# Antibody substitutions against a DUF7079 protein

Target, a DUF7079 domain-containing protein from Pseudomonadaceae: MNDPARESVWLALSELWLDTELDEGGRAAIAGILSISGFSVDELDAIYRLEVAPVVWSNTWVTAGVWDGFDPDWLFEACRRNQQRRHSLWHRGRCRLLRRAMTAAVEKDWRKIRAQL

Starting antibody Fv: VH: EVQLVESGGGLVQPGGSLRLSCAASGFKLSFYNMNWVRQAPGKGLEWVGEILLLVKGGTTHYAESVKGRFTISRDDSKNSLYLQMNSLKTEDTAVYYCARLQFPKKPSPPDLISLDPWGQGTTVTVSS VL: DIVMTQTPLSLSVTPGQPASISCKSSQSFDGPYKSLYINWVLQKPGQSPQRLIYEASKRASGVPDRFSGSGSGTDFTLKISRVEAEDVGVYYCMQLLNLYTFGQGTKLEIK

Predicted complex (target, then binder):
């Protein structure tokens, strides 16, 4: 099932892992989308950790990653698979075990965005 | 099935204005970079400008030949892209296409950057 | 601006014979992923442009294997191993790296 609000959140959060530096304007644009999503900050953090990071995290570990954007159809299908299994102990355990590999490079920007919510 | 359909073309005098529309279906236009490309009669393709996806703030960029005269915008509620053309010149006579930028599907290695789909075009004639 | 220069601008080919179109850029696309931004587009008579080759060498869905792209740096080539009547149209190379630009186009005709 399509959920436009969640899809907007997935796309906005994926920006954190693009191979380009976010400035204040870029963080504000992301925060703006997240603030009108209808999700709580705690749920946005869960989506960040459990749904988006596992899809795109390798982009921060390569020499020349994607810097313009990820294909929305591909991103949404992958994030939807993670959404469907977000309560699985296996999935949650994997995300916890790999938390630093998935999020360390982008966590500073995420904290600055959260502060604006 | 993704589609783009342009409309709003017509005959206009030099110095006049015209607004083109591009209706998108099968995808949410605000999630993609969108482009306008034109083709003068008997000539090749010329990029006109772009508008970046919503999460990038909707930033616009233009070819030098149209900068200051043309404005790209979108209306997310109508899933439509617009090209406002002011101070039209005879050299602006062309078929105008909208096109979507296809982003890479995965972070490594990046695998797909292209313009797809293209619309069918709408004709603008700037003539006395 | 990155200038894309195509040669030849017109090509008349007997069916079944090969064709080759050259595209030179004013700036180098050296580096691991810069060729990702080189595309070839076909405009058949009376139709809108359509994607043909992306990432300099990869065929779009539905494109026959007689089409191939190659090149790096400043020099890119589109080849058709055996031209067929359906291949007529104007071929454009383009770059999507910065302020997108097209080559002048190469008109392919059947002789």
């Amino acid at each position: 099932m399509n959920d436009p609000a969640r899809e907007s959140v997935w796309l906005a959060l994926s920006e954190l892992w693009l191979d380009t530096e976010l400035d204040e304007g870029g963080r504000a644009a992301i925060a703006g989308i997240l603030s009108i999503s209808g999700f709580s900050v705690d749920e946005l953090d869960a989506i960040y950790r459990l749904e988006v990071a596992p899809v795109v995290w390798s982009n921060t570990w390569v020499t020349a990653g994607v810097w313009d954007g990820f294909d929305p159809d591909w991103l949404f299908e992958a994030c939807r698979r993670n959404q469907q299994r977000r309560h699985s102990l296996w999935h949650r355990g994997r995300c916890r075990l790999l938390r630093r590999a998935m999020t360390a490079a982008v966590e500073k920007d995420w904290r600055k965005i959260r502060a604006q919510l | 099935e993704v589609q783009l359909v342009e409309s709003g073309g017509g005959l206009v005098q030099p110095g006049g204005s015209l607004r083109l529309s591009c209706a998108a279906s099968g995808f949410k236009l605000s999630f993609y970079n969108m482009n306008w490309v034109r083709q003068a009669p008997g000539k090749g393709l010329e990029w006109v400008g772009e508008i970046l996806l919503l999460v990038k703030g909707g930033t616009t960029h233009y070819a030098e030949s149209v900068k200051g005269r043309f404005t790209i915008s979108r209306d997310d509620s109508k899933n439509s892209l617009y090209l406002q053309m002011n101070s039209l010149k005879t050299e602006d006579t062309a078929v105008y296409y909208c096109a979507r930028l296809q982003f890479p599907k995965k972070p490594s290695p990046p695998d797909l950057i292209s313009l797809d789909p293209w619309g069918q075009g709408t004709t603008v004639t700037v003539s006395s | 601006d990155i200038v894309m220069t195509q040669t030849p601008l017109s090509l008349s080919v007997t069916p079944g014979q090969p064709a080759s179109i050259s595209c030179k850029s004013s700036q180098s696309f050296d580096g691991p992923y810069k060729s990702l931004y080189i595309n070839w587009v076909l405009q058949k008579p009376g139709q809108s442009p359509q994607r043909l080759i992306y990432e300099a060498s990869k065929r779009a869905s539905g494109v026959p294997d007689r089409f191939s792209g190659s090149g790096s740096g400043t020099d890119f080539t589109l080849k058709i191993s055996r031209v067929e009547a359906e291949d007529v149209g104007v071929y454009y190379c383009m770059q999507l790296l910065n302020l997108y630009t097209f080559g002048q186009g190469t008109k392919l005709e059947i002789k």

The site combines helical residues, including Leu11, Glu15, Pro72 and Trp74, with a loop carrying Trp67, Asp68 and Asp71. Antibody residues are prefixed H: (heavy) or L: (light), target residues have no prefix, and numbering is sequential along each chain. All structures and effects on binding come from computation, with nothing measured experimentally. Each mutant is built from and compared with the reference, the best design so far.

## H:Phe103 to Lys and H:Pro107 to Gly

What happens when CDR-H3 takes on a charge and a flexible residue?

Result: Predicted binding is greatly reduced, and the starting design remains the reference. H:Phe103 originally lies along Asp68 to Asp71, while H:Pro107 meets Asn59, Phe70 and Trp74. The mutant cannot be placed reliably, perhaps because it loses both aromatic packing and loop stiffness.

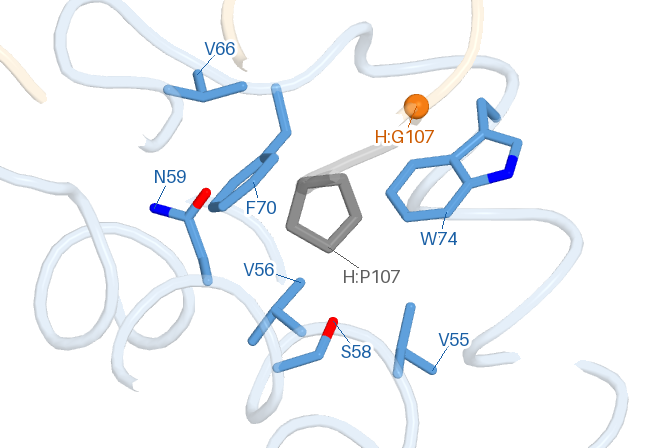
H:Pro107 to Gly is overlaid on the earlier pose, with the old side chain gray, the new orange, and target residues including Asn59, Phe70 and Trp74 blue. Each close-up shows one of several predicted models, with close polar atoms joined by dashes; the text goes by what most predictions agree on, which may be fewer bonds.

## H:Lys106 to Pro and L:Tyr37 to Lys

What do proline in CDR-H3 and lysine in CDR-L1 do?

Result: The modelled interaction gets stronger, making this the reference. H:Lys106 only grazes Val66 and Trp74, whereas proline rests against Trp74. L:Lys37 keeps tyrosine's packing against Trp67 and trades the hydrogen bond to it for a salt bridge with Asp68. Charge pairing, a stiffer loop or both may outweigh losses elsewhere, including the H:Lys105 backbone hydrogen bond to Trp74.

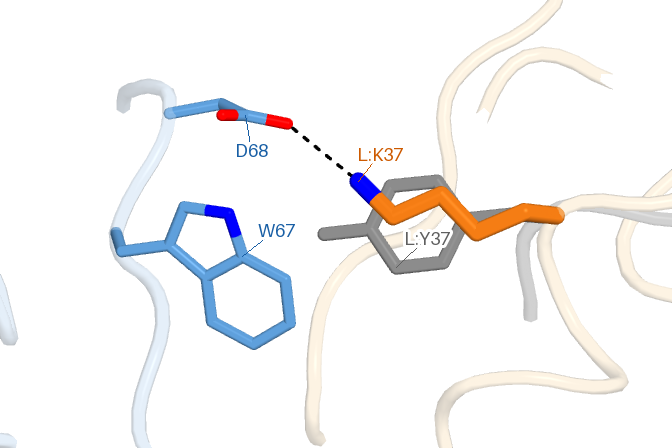
L:Tyr37 to Lys is shown beside target Trp67 and Asp68.

## H:Val55 to Asn and L:Lys37 to Tyr

How does a polar CDR-H2 residue fare with the CDR-L1 tyrosine restored?

Result: This mutant is a far poorer predicted binder and is dropped. In the reference, H:Val55 contacts Ala12, Glu15 and Ile33, and L:Lys37 pairs with Asp68. No dependable pose emerges, but tyrosine cannot form that salt bridge, and asparagine may suit the partly nonpolar patch poorly.

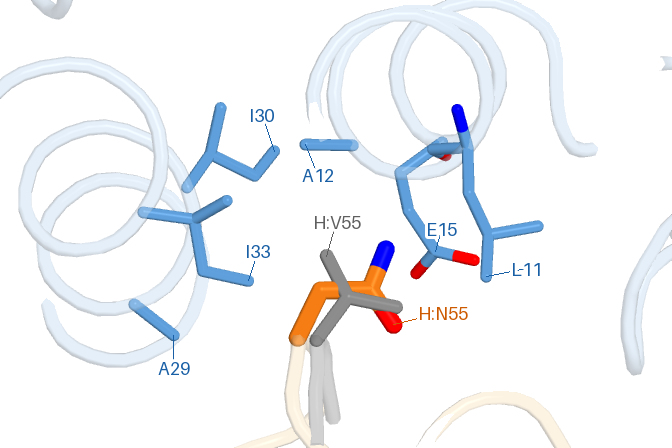
H:Val55 to Asn is overlaid on the earlier pose near target Ala12, Glu15 and Ile33.

## H:Gly57 to Val and H:Phe103 to Met

What follows from branching in CDR-H2 and a flexible hydrophobic chain in CDR-H3?

Result: The modelled interaction gets much weaker, so the reference stands. H:Gly57 only brushes Ala29, while H:Phe103 covers Asp68, Gly69 and Asp71. The mutant's placement is uncertain. Valine may strain a backbone shape that glycine allows, or methionine may be a poor match for a flat ring.

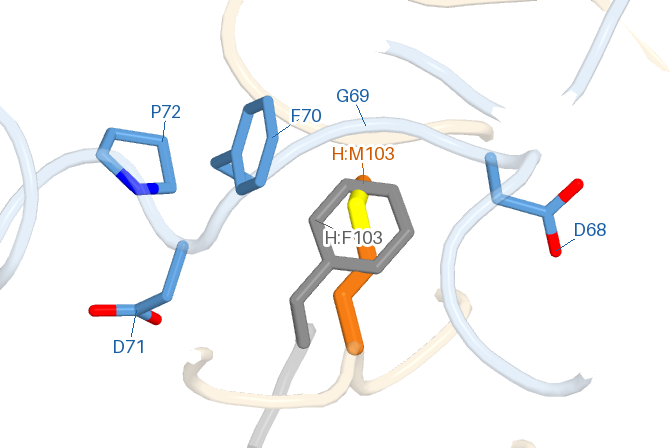
H:Phe103 to Met appears with target residues Asp68 through Pro72.

## H:Phe31 to Val and L:Tyr33 to Leu

What if aromatic residues in CDR-H1 and CDR-L1 turn aliphatic?

Result: Predicted binding is sharply reduced, and neither substitution is kept. H:Phe31 spans Glu7, Ser8, Leu11, Pro72 and Phe76, while L:Tyr33 touches Ala64. Valine is probably too short to bridge those helices, although the mutant yields no trustworthy structure to check.

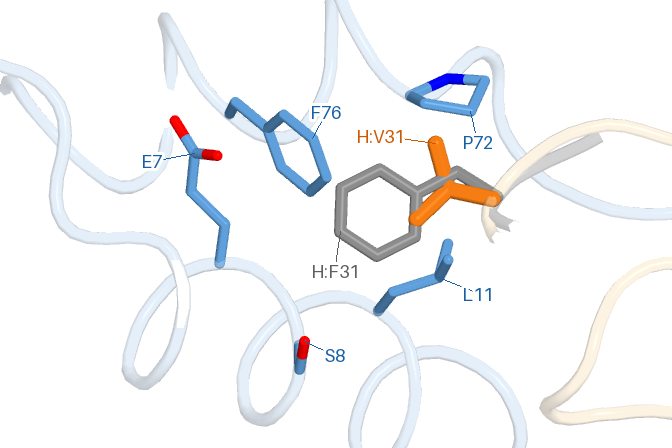
H:Phe31 to Val is drawn among target Glu7, Ser8, Leu11, Pro72 and Phe76.

## L:Tyr33 to Asp

How does an acid at this CDR-L1 position compare?

Result: Predicted binding is essentially unchanged, and the reference keeps tyrosine. Packing against Ala64 gives way to glancing contact with Thr63 and Gly65. The ring seems dispensable here, which points toward H:Phe31 as the larger loss in the preceding mutant.

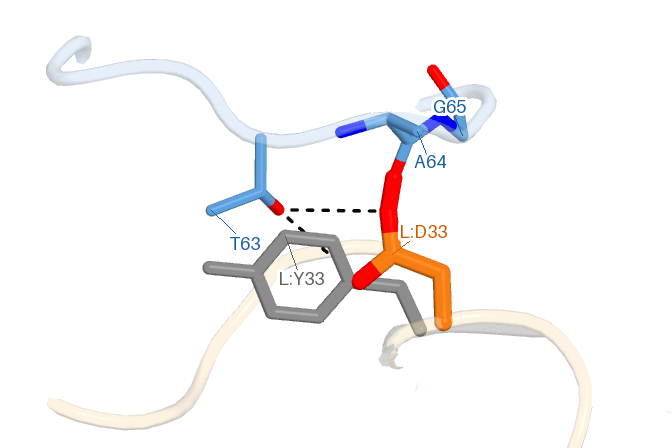
L:Tyr33 to Asp is shown near target Thr63, Ala64 and Gly65.

## H:Leu53 to Ala and H:Leu54 to Tyr

What comes of shifting bulk between CDR-H2 neighbors?

Result: The modelled interaction stays about the same, and the pair is not carried forward. Alanine gives up a faint contact with Leu11, while tyrosine settles against Ile33, which H:Leu54 only skims. Elsewhere, packing is gained at Leu11 and Phe70 and lost at Ser8. These small shifts may cancel.

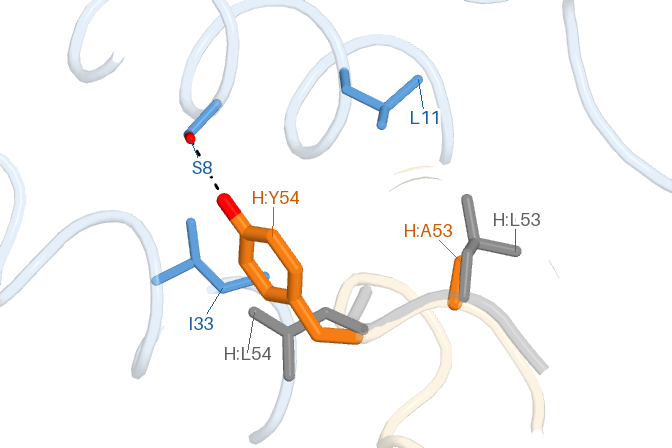
H:Leu53 to Ala and H:Leu54 to Tyr appear with target Ser8, Leu11 and Ile33.

## H:Tyr32 to Arg and H:Leu53 to Lys

How does this acidic site respond to positive charges in CDR-H1 and CDR-H2?

Result: The mutant is a much poorer predicted binder, leaving the reference in place. Arginine retains tyrosine's Pro72 contact and adds salt bridges to Asp71 and Asp73. Lysine replaces a light touch on Leu11 with a Glu15 salt bridge and a hydrogen bond to the Asp68 backbone, a bond that H:Lys56 loses. These contacts do not explain the large drop; the cost of stripping water from the charges might.

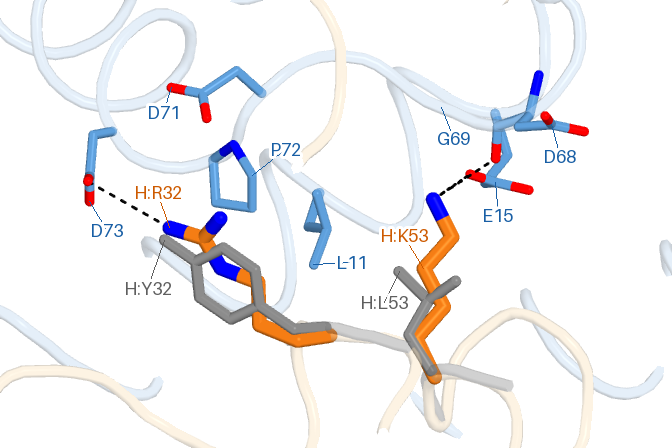
H:Tyr32 to Arg and H:Leu53 to Lys are drawn near target Glu15, Asp68, Asp71, Pro72 and Asp73.

## H:Phe31 to Asn and H:Tyr32 to Leu

What is the effect of replacing adjacent CDR-H1 rings?

Result: Predicted binding is heavily reduced, and the mutant is set aside. Both rings normally meet Pro72, with H:Phe31 also reaching Leu11 and Phe76. The new contacts are uncertain, but a small amide and a leucine plausibly cover this nonpolar surface less well.

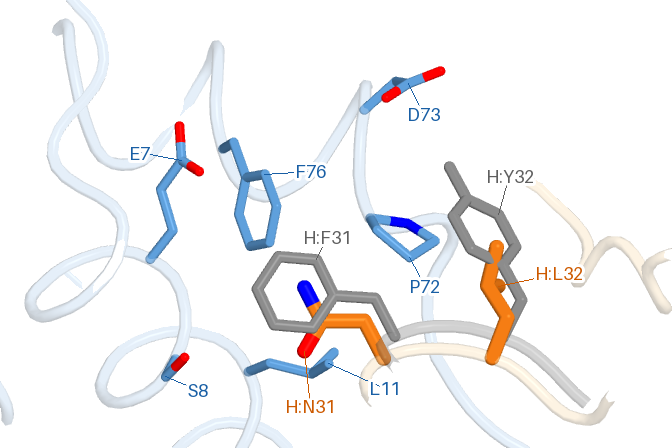
H:Phe31 to Asn and H:Tyr32 to Leu are shown near target Leu11, Pro72 and Phe76.

## H:Pro110 to Asp

What happens when this CDR-H3 proline becomes an acid?

Result: The mutant is a better predicted binder and becomes the reference. Proline lies against Gly65, whereas aspartate has no persistent target contact. Meanwhile, H:Pro107 gains packing with Phe70 and Trp74, and L:Ser35 with Trp67. The benefit therefore looks indirect, perhaps from letting the loop settle differently.

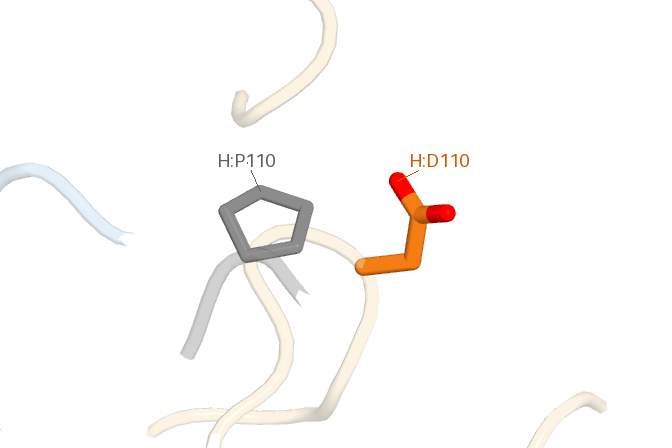
H:Pro110 to Asp is shown with the old binder overlaid on the new pose and no target residue close enough to draw.

## H:Leu52 to Lys and H:Phe103 to Gln

How do polar replacements in CDR-H2 and CDR-H3 fare?

Result: The modelled interaction gets weaker, so neither is adopted. Neither residue at H:52 steadily contacts the target. Glutamine hydrogen-bonds to Asp68 and meets Gly69 and Phe70, but lacks the ring's packing against Asp71. Although H:Pro104 gains a backbone hydrogen bond with Asp71, H:Lys105 loses salt bridges to Asp71 and Asp73, which may contribute to the decline.

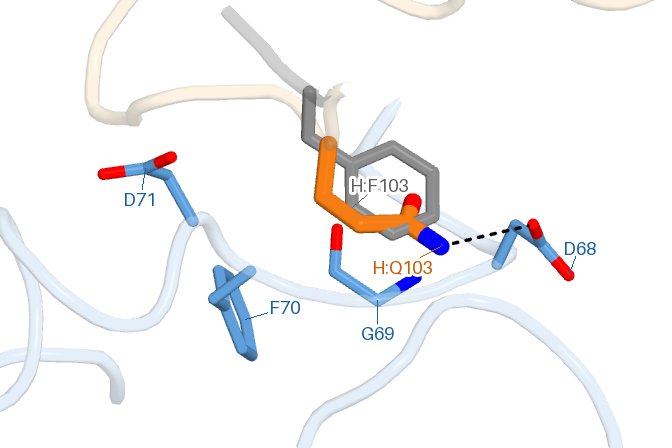
H:Phe103 to Gln appears beside target Asp68, Gly69, Phe70 and Asp71.

## H:Val55 to Ala and L:Asn98 to Ser

What do smaller side chains in CDR-H2 and CDR-L3 do?

Result: Predicted binding is improved, and both substitutions enter the reference. Alanine keeps valine's contacts with Ala12 and Glu15, while H:Leu54 takes over at Ile33. Position L:98 has no steady target contact before or after. H:Phe103 gains Phe70 and H:Ile113 gains Asp68, though L:Ser35 leaves Trp67. Less bulk may allow closer seating, but neither substitution is tested alone.

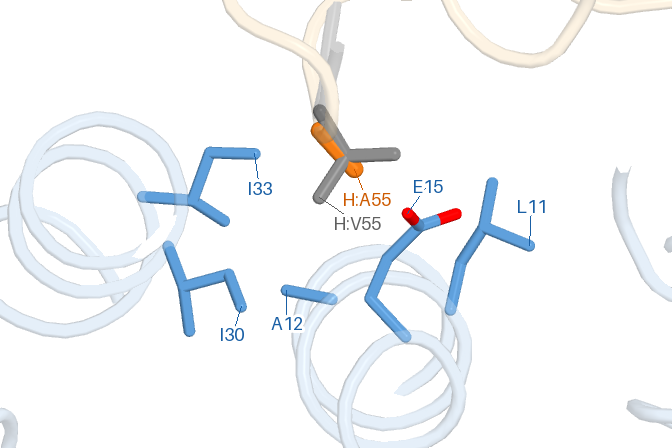
H:Val55 to Ala is drawn near target Ala12, Glu15 and Ile33.

## H:Tyr32 to Val and L:Tyr33 to Phe

What if one tyrosine shrinks in CDR-H1 and another sheds its hydroxyl in CDR-L1?

Result: A far poorer predicted binder emerges, and the reference holds. H:Tyr32 rests on Pro72, and L:Tyr33 now meets both Ala64 and Trp67. The mutant has no reliable placement. Since phenylalanine preserves the light-chain ring, lost coverage of Pro72 is the likelier cause.

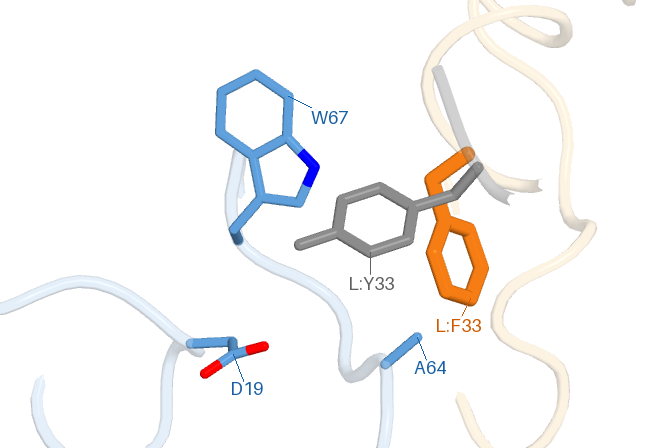
L:Tyr33 to Phe is shown with target Asp19, Ala64 and Trp67.

## H:Lys105 to Phe and H:Ile113 to Arg

What comes of adding a ring and relocating a positive charge within CDR-H3?

Result: The modelled interaction gets far weaker, and both are discarded. Position H:105 switches from Asp71 to Trp74. Arginine keeps isoleucine's Asp68 contact, adds a salt bridge there and reaches Trp67. However, L:Lys37 loses its own bridge to Asp68, and H:Gln102 its hydrogen bond to Asp71. The new contacts may displace more useful ones.

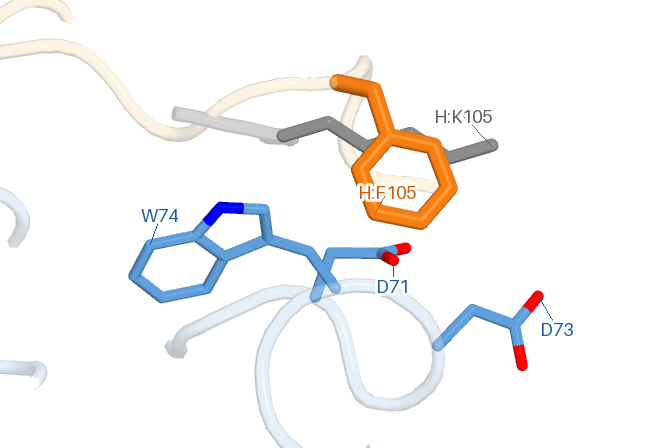
H:Lys105 to Phe appears near target Asp71, Asp73 and Trp74.

## H:Phe31 to Leu and L:Tyr33 to Asn

How do leucine in CDR-H1 and an amide in CDR-L1 compare with the rings?

Result: Predicted binding is greatly reduced, and the reference is retained. The mutant cannot be positioned with confidence. Leucine may fail to reproduce phenylalanine's broad contact with Leu11, Pro72 and Phe76, while asparagine may give up packing against Ala64 and Trp67.

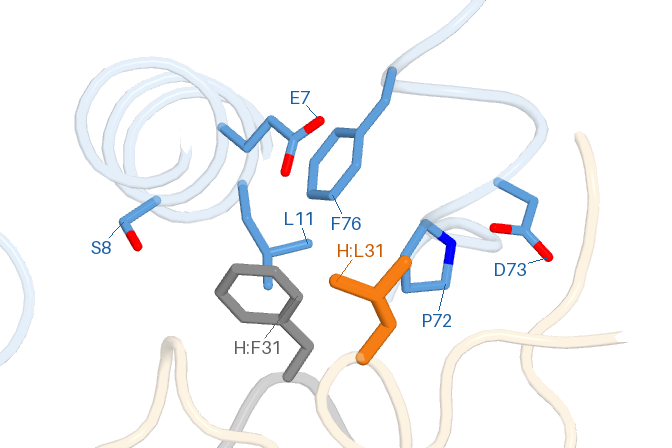
H:Phe31 to Leu is drawn among target Glu7, Leu11, Pro72 and Phe76.

## The final design

The best design overall carries H:Val55 to Ala, H:Lys106 to Pro, H:Pro110 to Asp, L:Tyr37 to Lys and L:Asn98 to Ser. It is a far better predicted binder than the start, with a confidently modelled interface.

Final sequence: VH: EVQLVESGGGLVQPGGSLRLSCAASGFKLSFYNMNWVRQAPGKGLEWVGEILLLAKGGTTHYAESVKGRFTISRDDSKNSLYLQMNSLKTEDTAVYYCARLQFPKPPSPDDLISLDPWGQGTTVTVSS VL: DIVMTQTPLSLSVTPGQPASISCKSSQSFDGPYKSLKINWVLQKPGQSPQRLIYEASKRASGVPDRFSGSGSGTDFTLKISRVEAEDVGVYYCMQLLSLYTFGQGTKLEIK

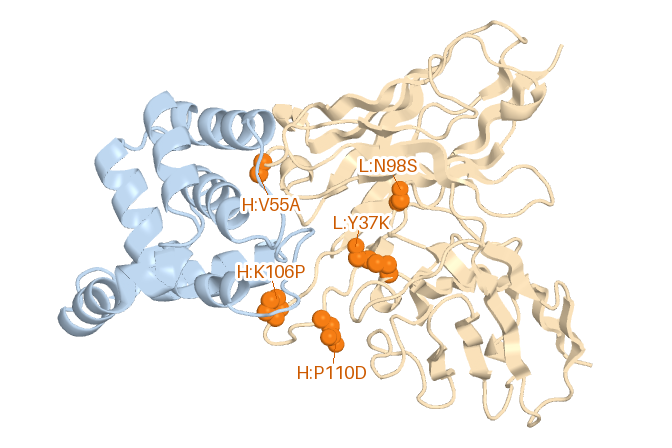
The whole final complex shows the target in pale blue, the binder in pale orange and the substituted side chains as orange spheres.

## What does this target want from a binder?

The predictions favor aromatic rings at H:31 and H:32 over the surface around Pro72, and at H:103 along Asp68 to Asp71. Every mutant replacing one fares worse, though always with a second substitution present. Around these rings, the favored design pairs H:Lys56 with Glu15, L:Lys37 with Asp68, and H:Gln102 and the H:Pro104 backbone with Asp71.

The predictions also favor a small nonpolar residue at H:55 and proline at H:106 against Trp74, each introduced as part of a pair. Aspartate at H:110 helps on its own, apparently indirectly. They disfavor shrinking the central rings or crowding extra positive charges around acids that already have partners, even when new salt bridges form.